Reshaping a nanobody against YdcN

Our target is the putative HTH-type transcriptional regulator YdcN from Duffyella gerundensis: MHKLAQYMAAQLRMLRQQRRWSLAEAAERTGVSKAMLGQIERTESSPTVATLWKIATGFNVPFTTFIEPDSLATEPAQPVVHDVNQPISVTQLFPYDSEFNMDMLLIQMAPGSRSDSDPHRPGVVEHIWVVRGVLALKIETRWLRLTQGDTLRFAADVPHSYANAGNTMVQFHDVVLYPDAKS

Our starting binder is a nanobody of 123 residues: QVQLVESGGGLVQAGGSLRLSCTASGRTSGIFVMAWFRQAPGKERDRVSAIRLSGGSTWYHDSVKGRFTISRDNAKNTVYLQMNSLKPEDTAVYYCAASRVELSNFDLVVDYWGQGTQVTVSS

Computed backbone of the complex, before any changes:
């Protein structure tokens, strides 16, 4: 728990320093308040999944940039982000691989939970596979309902939302492909 | 923010051929599926054919299998429908459609429509 907050803080600080952004500039670019970013950097607060996505998008980096890679642990993977205010957990199934430019995640959402995402950078594509439960996925203005075994991929450079449309836990894989960083 | 423009419609005798084109412009990088629909007078708009832009797999309505061929030229952002052995029943307005969503089956979520092109097959 504390190690995750320390890693996130170090990564945020490093990225901001690399870009020579003040906290105010980082707040403007991410849509996350200056106060919140400062609290995260000082390990005084842990961000929600939605906040972490806003930060990653604003810095134009993969979501898992802020998640410490597990060494070869005894799996199964453990949640690397857990949000008590939005009962959503994200588990990194493999470390981010810059050769393939992808994140591979397992996401679990309690009934009634929802995560709204701003557009990711152009070219980002998400692949969804529902393991159990019912996932509601909003892409721009249209809701889609996915149940166990359903798969879908979509261009994630538009506003999109995940919601648990059922009365039990929903569990799904999310493979995020990032475009070539070059160009 | 994606515009679809059809061309190639017209009047043709039964047994003849036409080739429809649909060119996508604007923010096309997030389009995964393109399709042709048709709407005859007094009928609902029906899906005729679809193609996945990655990999090129295709789907055809049973009524056109063996007669129509959908193809793509990704460099030109263009999809074609080659219509052979045309019948009067093929008379309709043909619409190009595009989707930002790819489902594991060929169920289609249409995000963008063209304005349509008329195909008339005389007996």
């Amino acid at each position: 728990m504390h190690k995750l907050a320390q890693y996130m803080a170090a990564q945020l600080r490093m990225l901001r320093q690399q870009r020579r952004w003040s906290l105010a500039e980082a707040a403007e670019r991410t849509g996350v308040s200056k106060a919140m970013l400062g609290q995260i950097e000082r390990t005084e607060s842990s961000p929600t999944v939605a906040t972490l996505w806003k930060i990653a998008t604003g810095f134009n980096v993969p979501f898992t940039t802020f998640i410490e890679p597990d060494s070869l642990a005894t799996e199964p993977a453990q949640p690397v982000v857990h949000d008590v205010n939005q009962p959503i957990s994200v588990t990194q199934l493999f470390p981010y691989d810059s050769e393939f430019n992808m994140d591979m995640l397992l996401i679990q959402m309690a009934p009634g939970s929802r995560s709204d995402s701003d557009p990711h950078r152009p070219g980002v594509v998400e692949h969804i596979w529902v393991v159990r439960g019912v996932l509601a996925l909003k892409i721009e203005t249209r809701w889609l309902r996915l149940t166990q075994g359903d798969t879908l991929r979509f261009a994630a450079d538009v506003p999109h939302s995940y919601a648990n449309a059922g009365n039990t836990m929903v569990q799904f894989h999310d493979v995020v492909l990032y475009p070539d960083a070059k160009s | 923010q994606v515009q679809l423009v059809e061309s190639g419609g017209g009047l043709v005798q039964a047994g003849g051929s036409l080739r429809l084109s649909c060119t996508a412009s604007g923010r096309t990088s997030g389009i995964f599926v393109m399709a042709w629909f048709r709407q005859a007078p007094g009928k609902e708009r029906d899906r005729v054919s679809a193609i996945r832009l990655s990999g090129g797999s295709t789907w055809y309505h049973d009524s056109v299998k063996g007669r129509f061929t959908i193809s793509r030229d990704n460099a030109k952002n263009t999809v074609y429908l080659q219509m052979n052995s045309l019948k009067p029943e093929d008379t309709a307005v043909y619409y190009c459609a595009a989707s930002r969503v790819e489902l594991s089956n060929f169920d289609l979520v249409v995000d963008y429509w063209g304005q349509g092109t008329q195909v008339t097959v005389s007996s």

The site lies mostly on strands, centred on target residues D150 to A155, with I139, R142 and D157 nearby. The nanobody's CDR3 loop runs along this stretch, backbone to backbone, and CDR1 leans in alongside. Numbering is sequential along each chain, with no antibody scheme applied. Every structure and binding outcome here is predicted by computer, not measured. Each design modifies the best one so far, which we call the incumbent, and every swap is in the binder.

We begin in CDR2 with S54→G, at a serine that only grazes target R153. The predicted affinity about equals the incumbent's, so we keep serine. Glycine makes no lasting contact, which suggests that the graze contributes little.

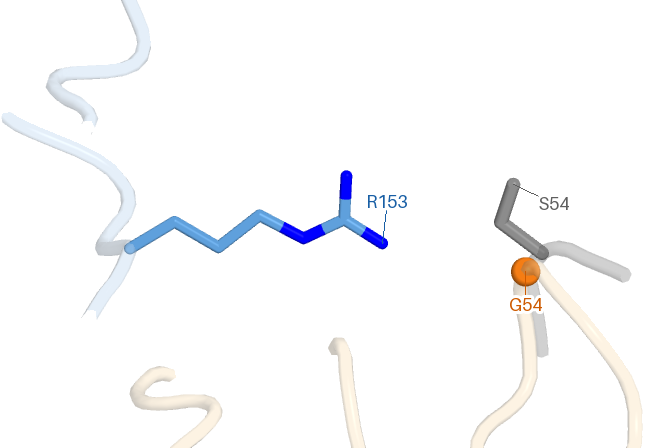
S54→G near target R153, with the old side chain in gray, the new in orange and target residues in blue. In every panel, a dashed line is a polar contact in that particular model; the text counts only contacts that most of the models share.

Next is S104→D in CDR3, where serine hydrogen-bonds to target T151. This variant is modelled as neither stronger nor weaker, and the incumbent stays. Aspartate rests against T151 and bonds to its backbone, but also brings a negative charge close to target D150. The effects may cancel.

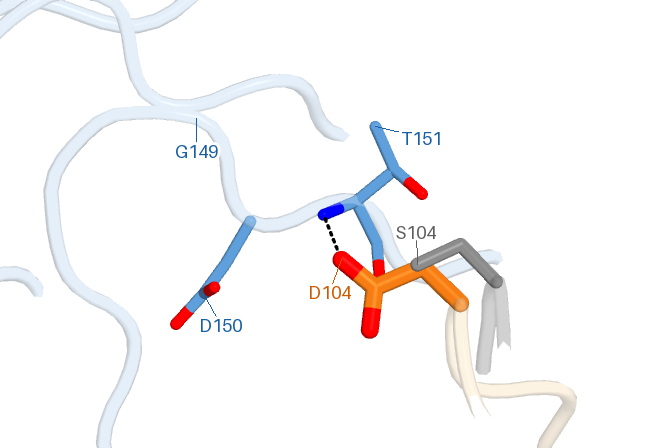
S104→D beside target G149, D150 and T151.

Now take F32→Y + E102→D + L103→G + S104→Y. Binder F32 nestles among target V125, R153, F154 and A155, while the other three engage target R153, L152 and T151, respectively. The combination yields a binder predicted to grip far less firmly, and we drop it. No reliable bound arrangement emerges, and we cannot single out a culprit.

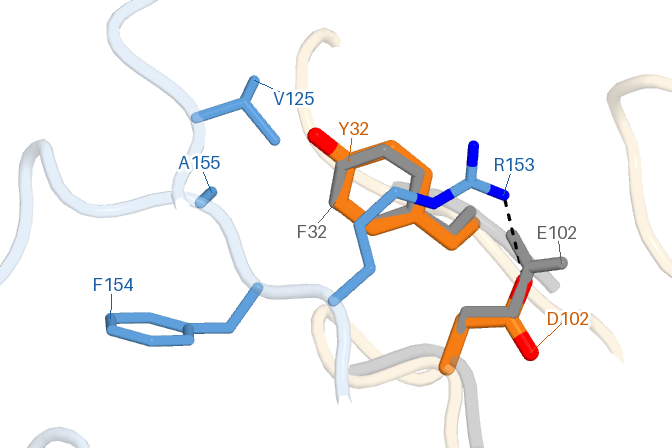
F32→Y + E102→D with target V125, R153, F154 and A155.

E102→P replaces a glutamate that lies against target R153, holding it by both a backbone hydrogen bond and a salt bridge. The computed affinity trails the incumbent's by a wide margin, and the binder cannot be placed with confidence. Proline has neither a backbone NH nor a charge, so it plausibly breaks both links. Glutamate stays.

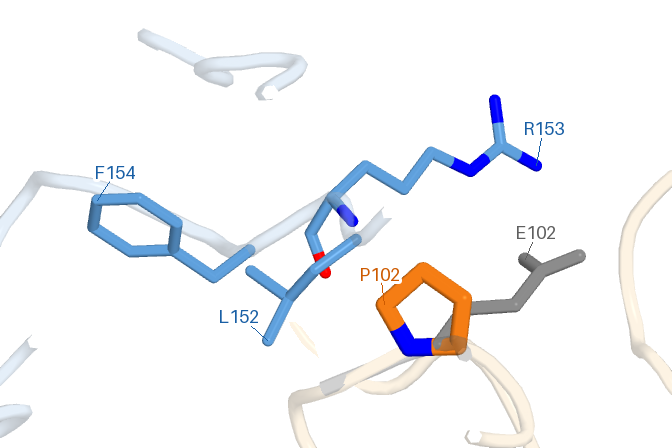
E102→P laid onto the earlier design's pose, with target L152, R153 and F154.

Consider R27→L + F32→L + L103→G + Y112→D. Binder R27 forms a salt bridge with target D157, F32 covers the patch around target F154, L103 touches target L152, and Y112 has no regular partner. Built from the incumbent, this variant is predicted to be much the weaker binder and is discarded. Its placement is uncertain. Lost packing may contribute, but the swaps cannot be separated here.

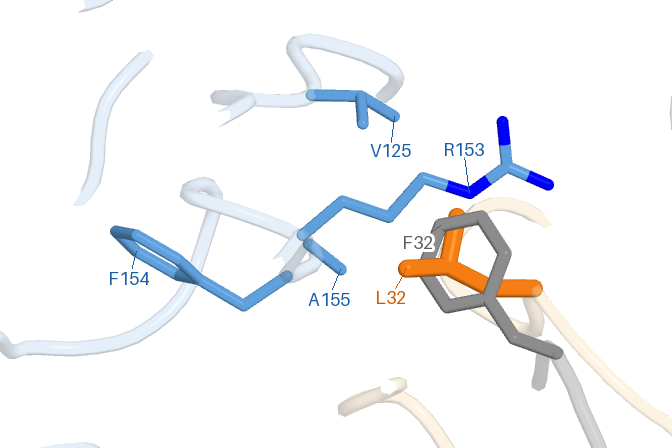
F32→L with target V125, R153, F154 and A155.

With R100→F, we change an arginine that pairs backbones with target A155 and salt-bridges to target D157. The resulting binder is expected to grip less firmly, so arginine remains. We have no trustworthy pose, though a neutral ring probably suits this acidic spot less well.

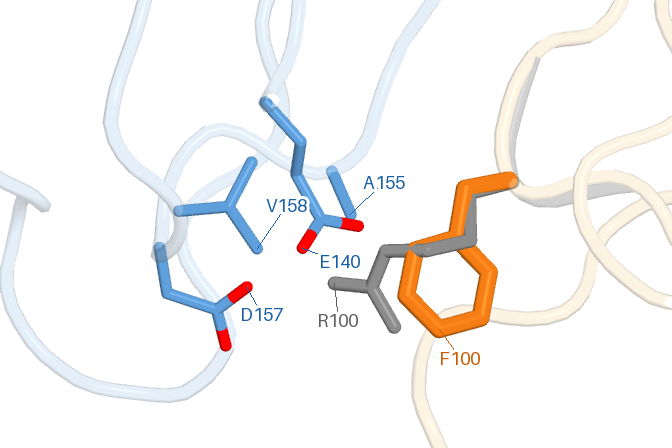
R100→F among target E140, A155, D157 and V158.

What about R27→L alone, at the other arginine paired with target D157? The predicted affinity roughly matches that of the incumbent, which we retain. Leucine finds no stable contact, so this particular salt bridge appears dispensable.

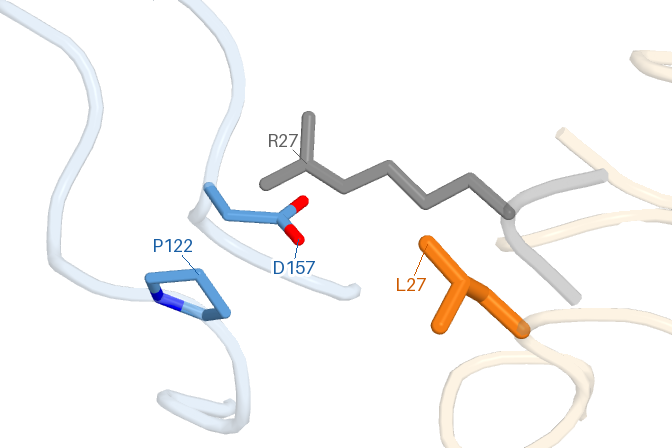
R27→L near target P122 and D157.

S54→K returns us to the serine at the fringe of target R153. The variant is computed to bind about as well as the incumbent and is not adopted. Lysine also just brushes R153, so position 54 seems too peripheral to matter much.

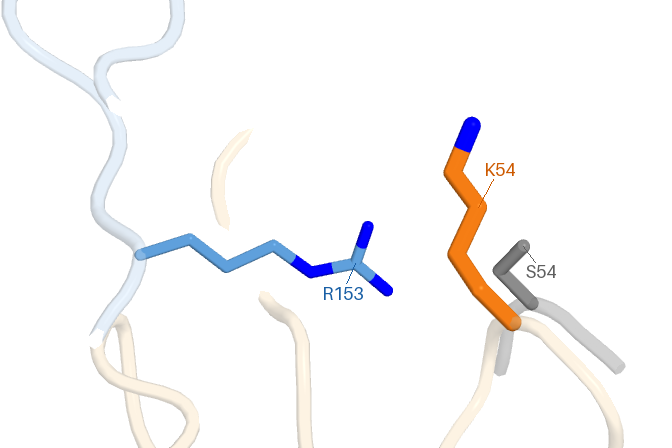
S54→K beside target R153.

L103→N puts a polar amide where leucine leans on target L152. It yields a binder predicted to grip more firmly, and this becomes the incumbent. Asparagine still touches L152, while binder R100 now presses against target A155, and binder S104 settles onto target T151 and bonds to its backbone. The benefit may come from a better seating of the whole loop.

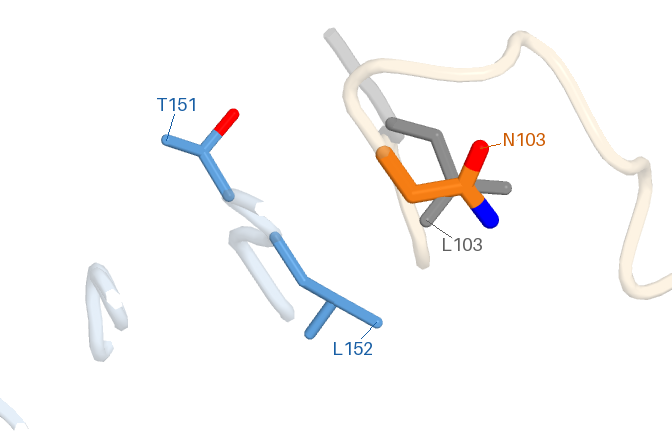
L103→N with target T151 and L152.

On that background comes G30→M, at a CDR1 glycine that scarcely reaches target A155. The modelled affinity exceeds the incumbent's, so methionine is carried forward with N103. It lies against target G123, V125 and A155, probably covering nonpolar surface that glycine leaves open.

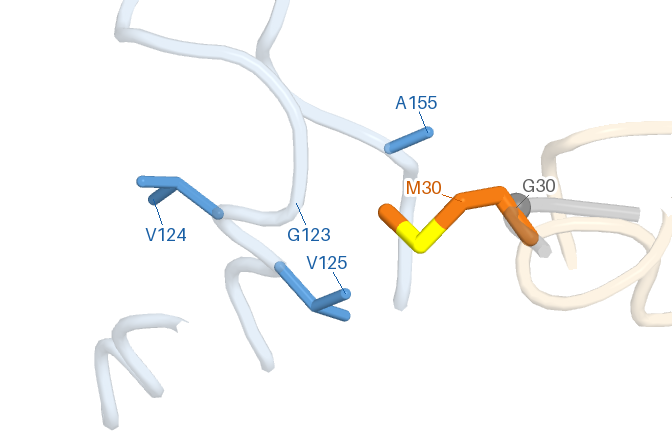
G30→M with target G123, V124, V125 and A155.

S104→G changes the serine that now sits against target T151 and bonds to its backbone. This variant is predicted to be the weaker binder, and we keep serine. Glycine loses its hold on T151, although binder D111 gains a salt bridge to target R142. Likely the missing side chain and extra flexibility loosen this end of the pairing.

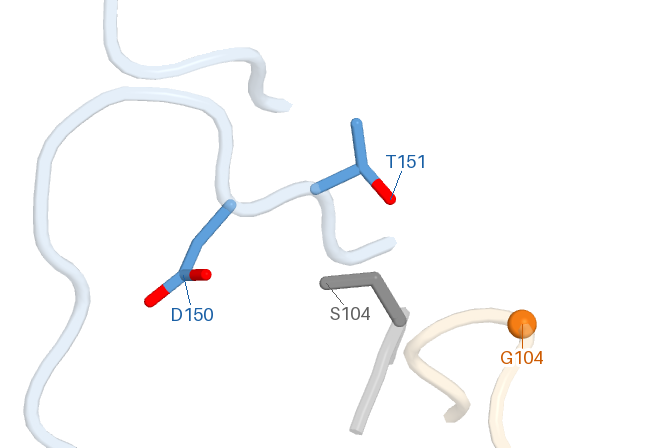
S104→G beside target D150 and T151.

Further along CDR3 is V110→R, where the valine's backbone hydrogen-bonds to target R142. The swap gives a looser predicted grip, so valine stays. The hydrogen bond disappears and the new arginine lies close to R142, making repulsion between positive charges a reasonable explanation.

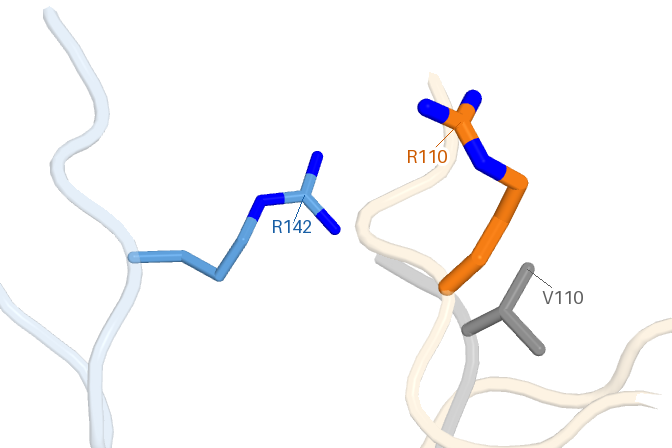
V110→R next to target R142.

D111→N neutralizes an aspartate that sits near another acid, target E140. The expected affinity is about level with the incumbent's, and we pass over it. Asparagine hydrogen-bonds to E140 and the backbone of binder L108 bonds to target R142, but binder S104 loses its packing against target T151. The gains and the loss may balance.

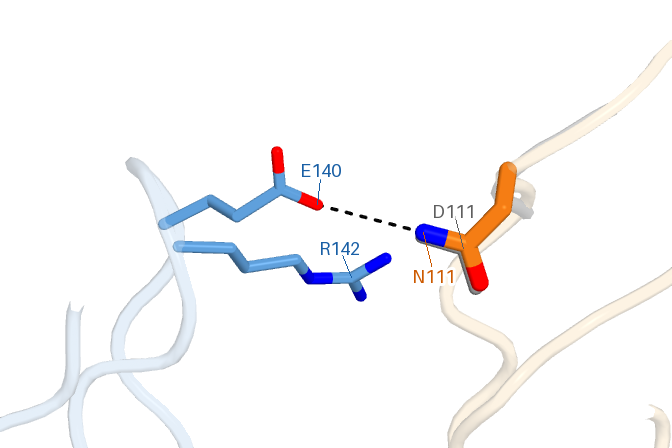
D111→N with target E140 and R142.

Now we have M30→S + F32→Y + S99→E + S104→Y. Binder M30 and F32 share the patch around target V125, S99 has no persistent contact, and S104 holds target T151. The variant is modelled as far weaker and is set aside, with no dependable pose. It shares both tyrosine swaps with an earlier large loss, but neither is tested alone.

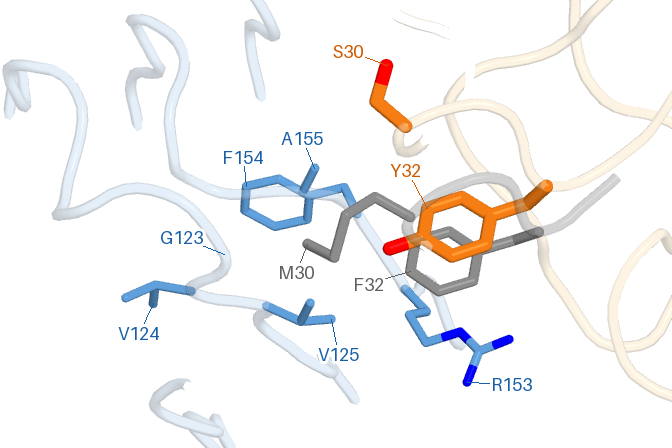
F32→Y + M30→S with target G123, V124, V125, R153, F154 and A155.

Another combination is R27→S + M30→T + S54→G + F106→W. In the incumbent, R27 now only skims target P122 and G123, and M30 covers target G123, V125 and A155. Binder S54 grazes target R153, and F106 has no steady partner. These swaps yield a binder predicted to hold on more firmly, and we keep all four. Threonine rests on A155, while the other three make no lasting contact. The contacts do not explain the gain, and no single swap can claim it.

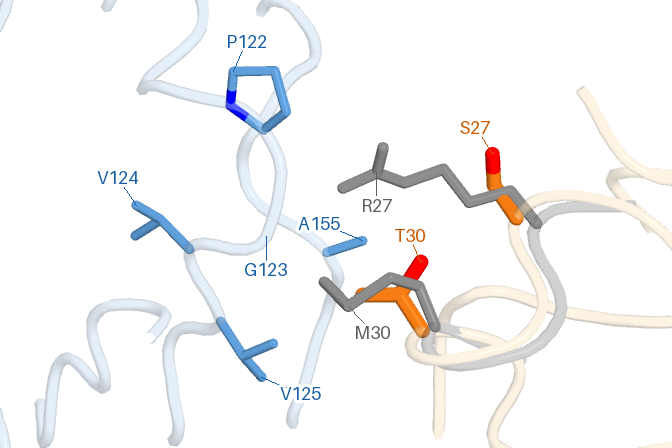
M30→T + R27→S with target P122, G123, V124, V125 and A155.

That design is the best overall, differing from the start by R27→S + G30→T + S54→G + L103→N + F106→W. It is predicted to bind far better than the starting nanobody, with moderate confidence in the modelled interface.

Here is its sequence: QVQLVESGGGLVQAGGSLRLSCTASGSTSTIFVMAWFRQAPGKERDRVSAIRLGGGSTWYHDSVKGRFTISRDNAKNTVYLQMNSLKPEDTAVYYCAASRVENSNWDLVVDYWGQGTQVTVSS

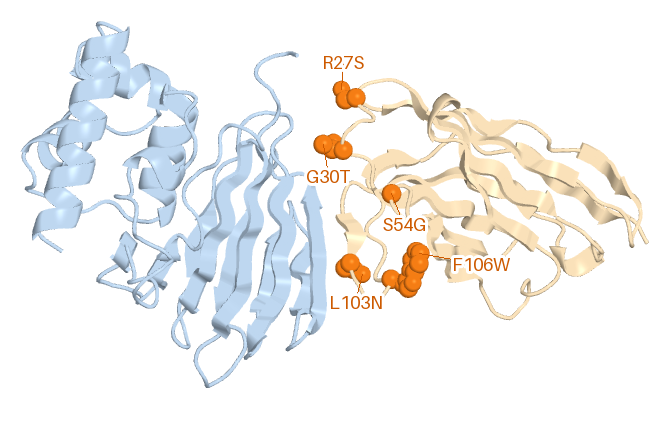
The whole final complex, with the target in pale blue, the binder in pale orange and side chains that differ from the start as orange spheres.

So what does this target want? The predictions favor a CDR3 that pairs with its strand, with binder R100, E102 and S104 bonding to the backbone of target A155, R153 and T151. They favor complementary charges too: positive at binder 100 for target D157, and negative at 102 for target R153. Binder D107 also meets target R142 in the final model. Nonpolar packing comes from binder V101 against target I139 and L152, and V109 against target R142 and L144. At binder 103, asparagine is preferred to leucine.

In CDR1, the predictions favor a side chain at 30 that reaches target A155, as methionine and threonine do. Phenylalanine is the safer choice at 32, although it is only ever replaced alongside other swaps. Binder positions 27 and 54 look tolerant. The choices to avoid are phenylalanine at 100, proline at 102, glycine at 104, and a positive side chain at 110, beside the target's own R142.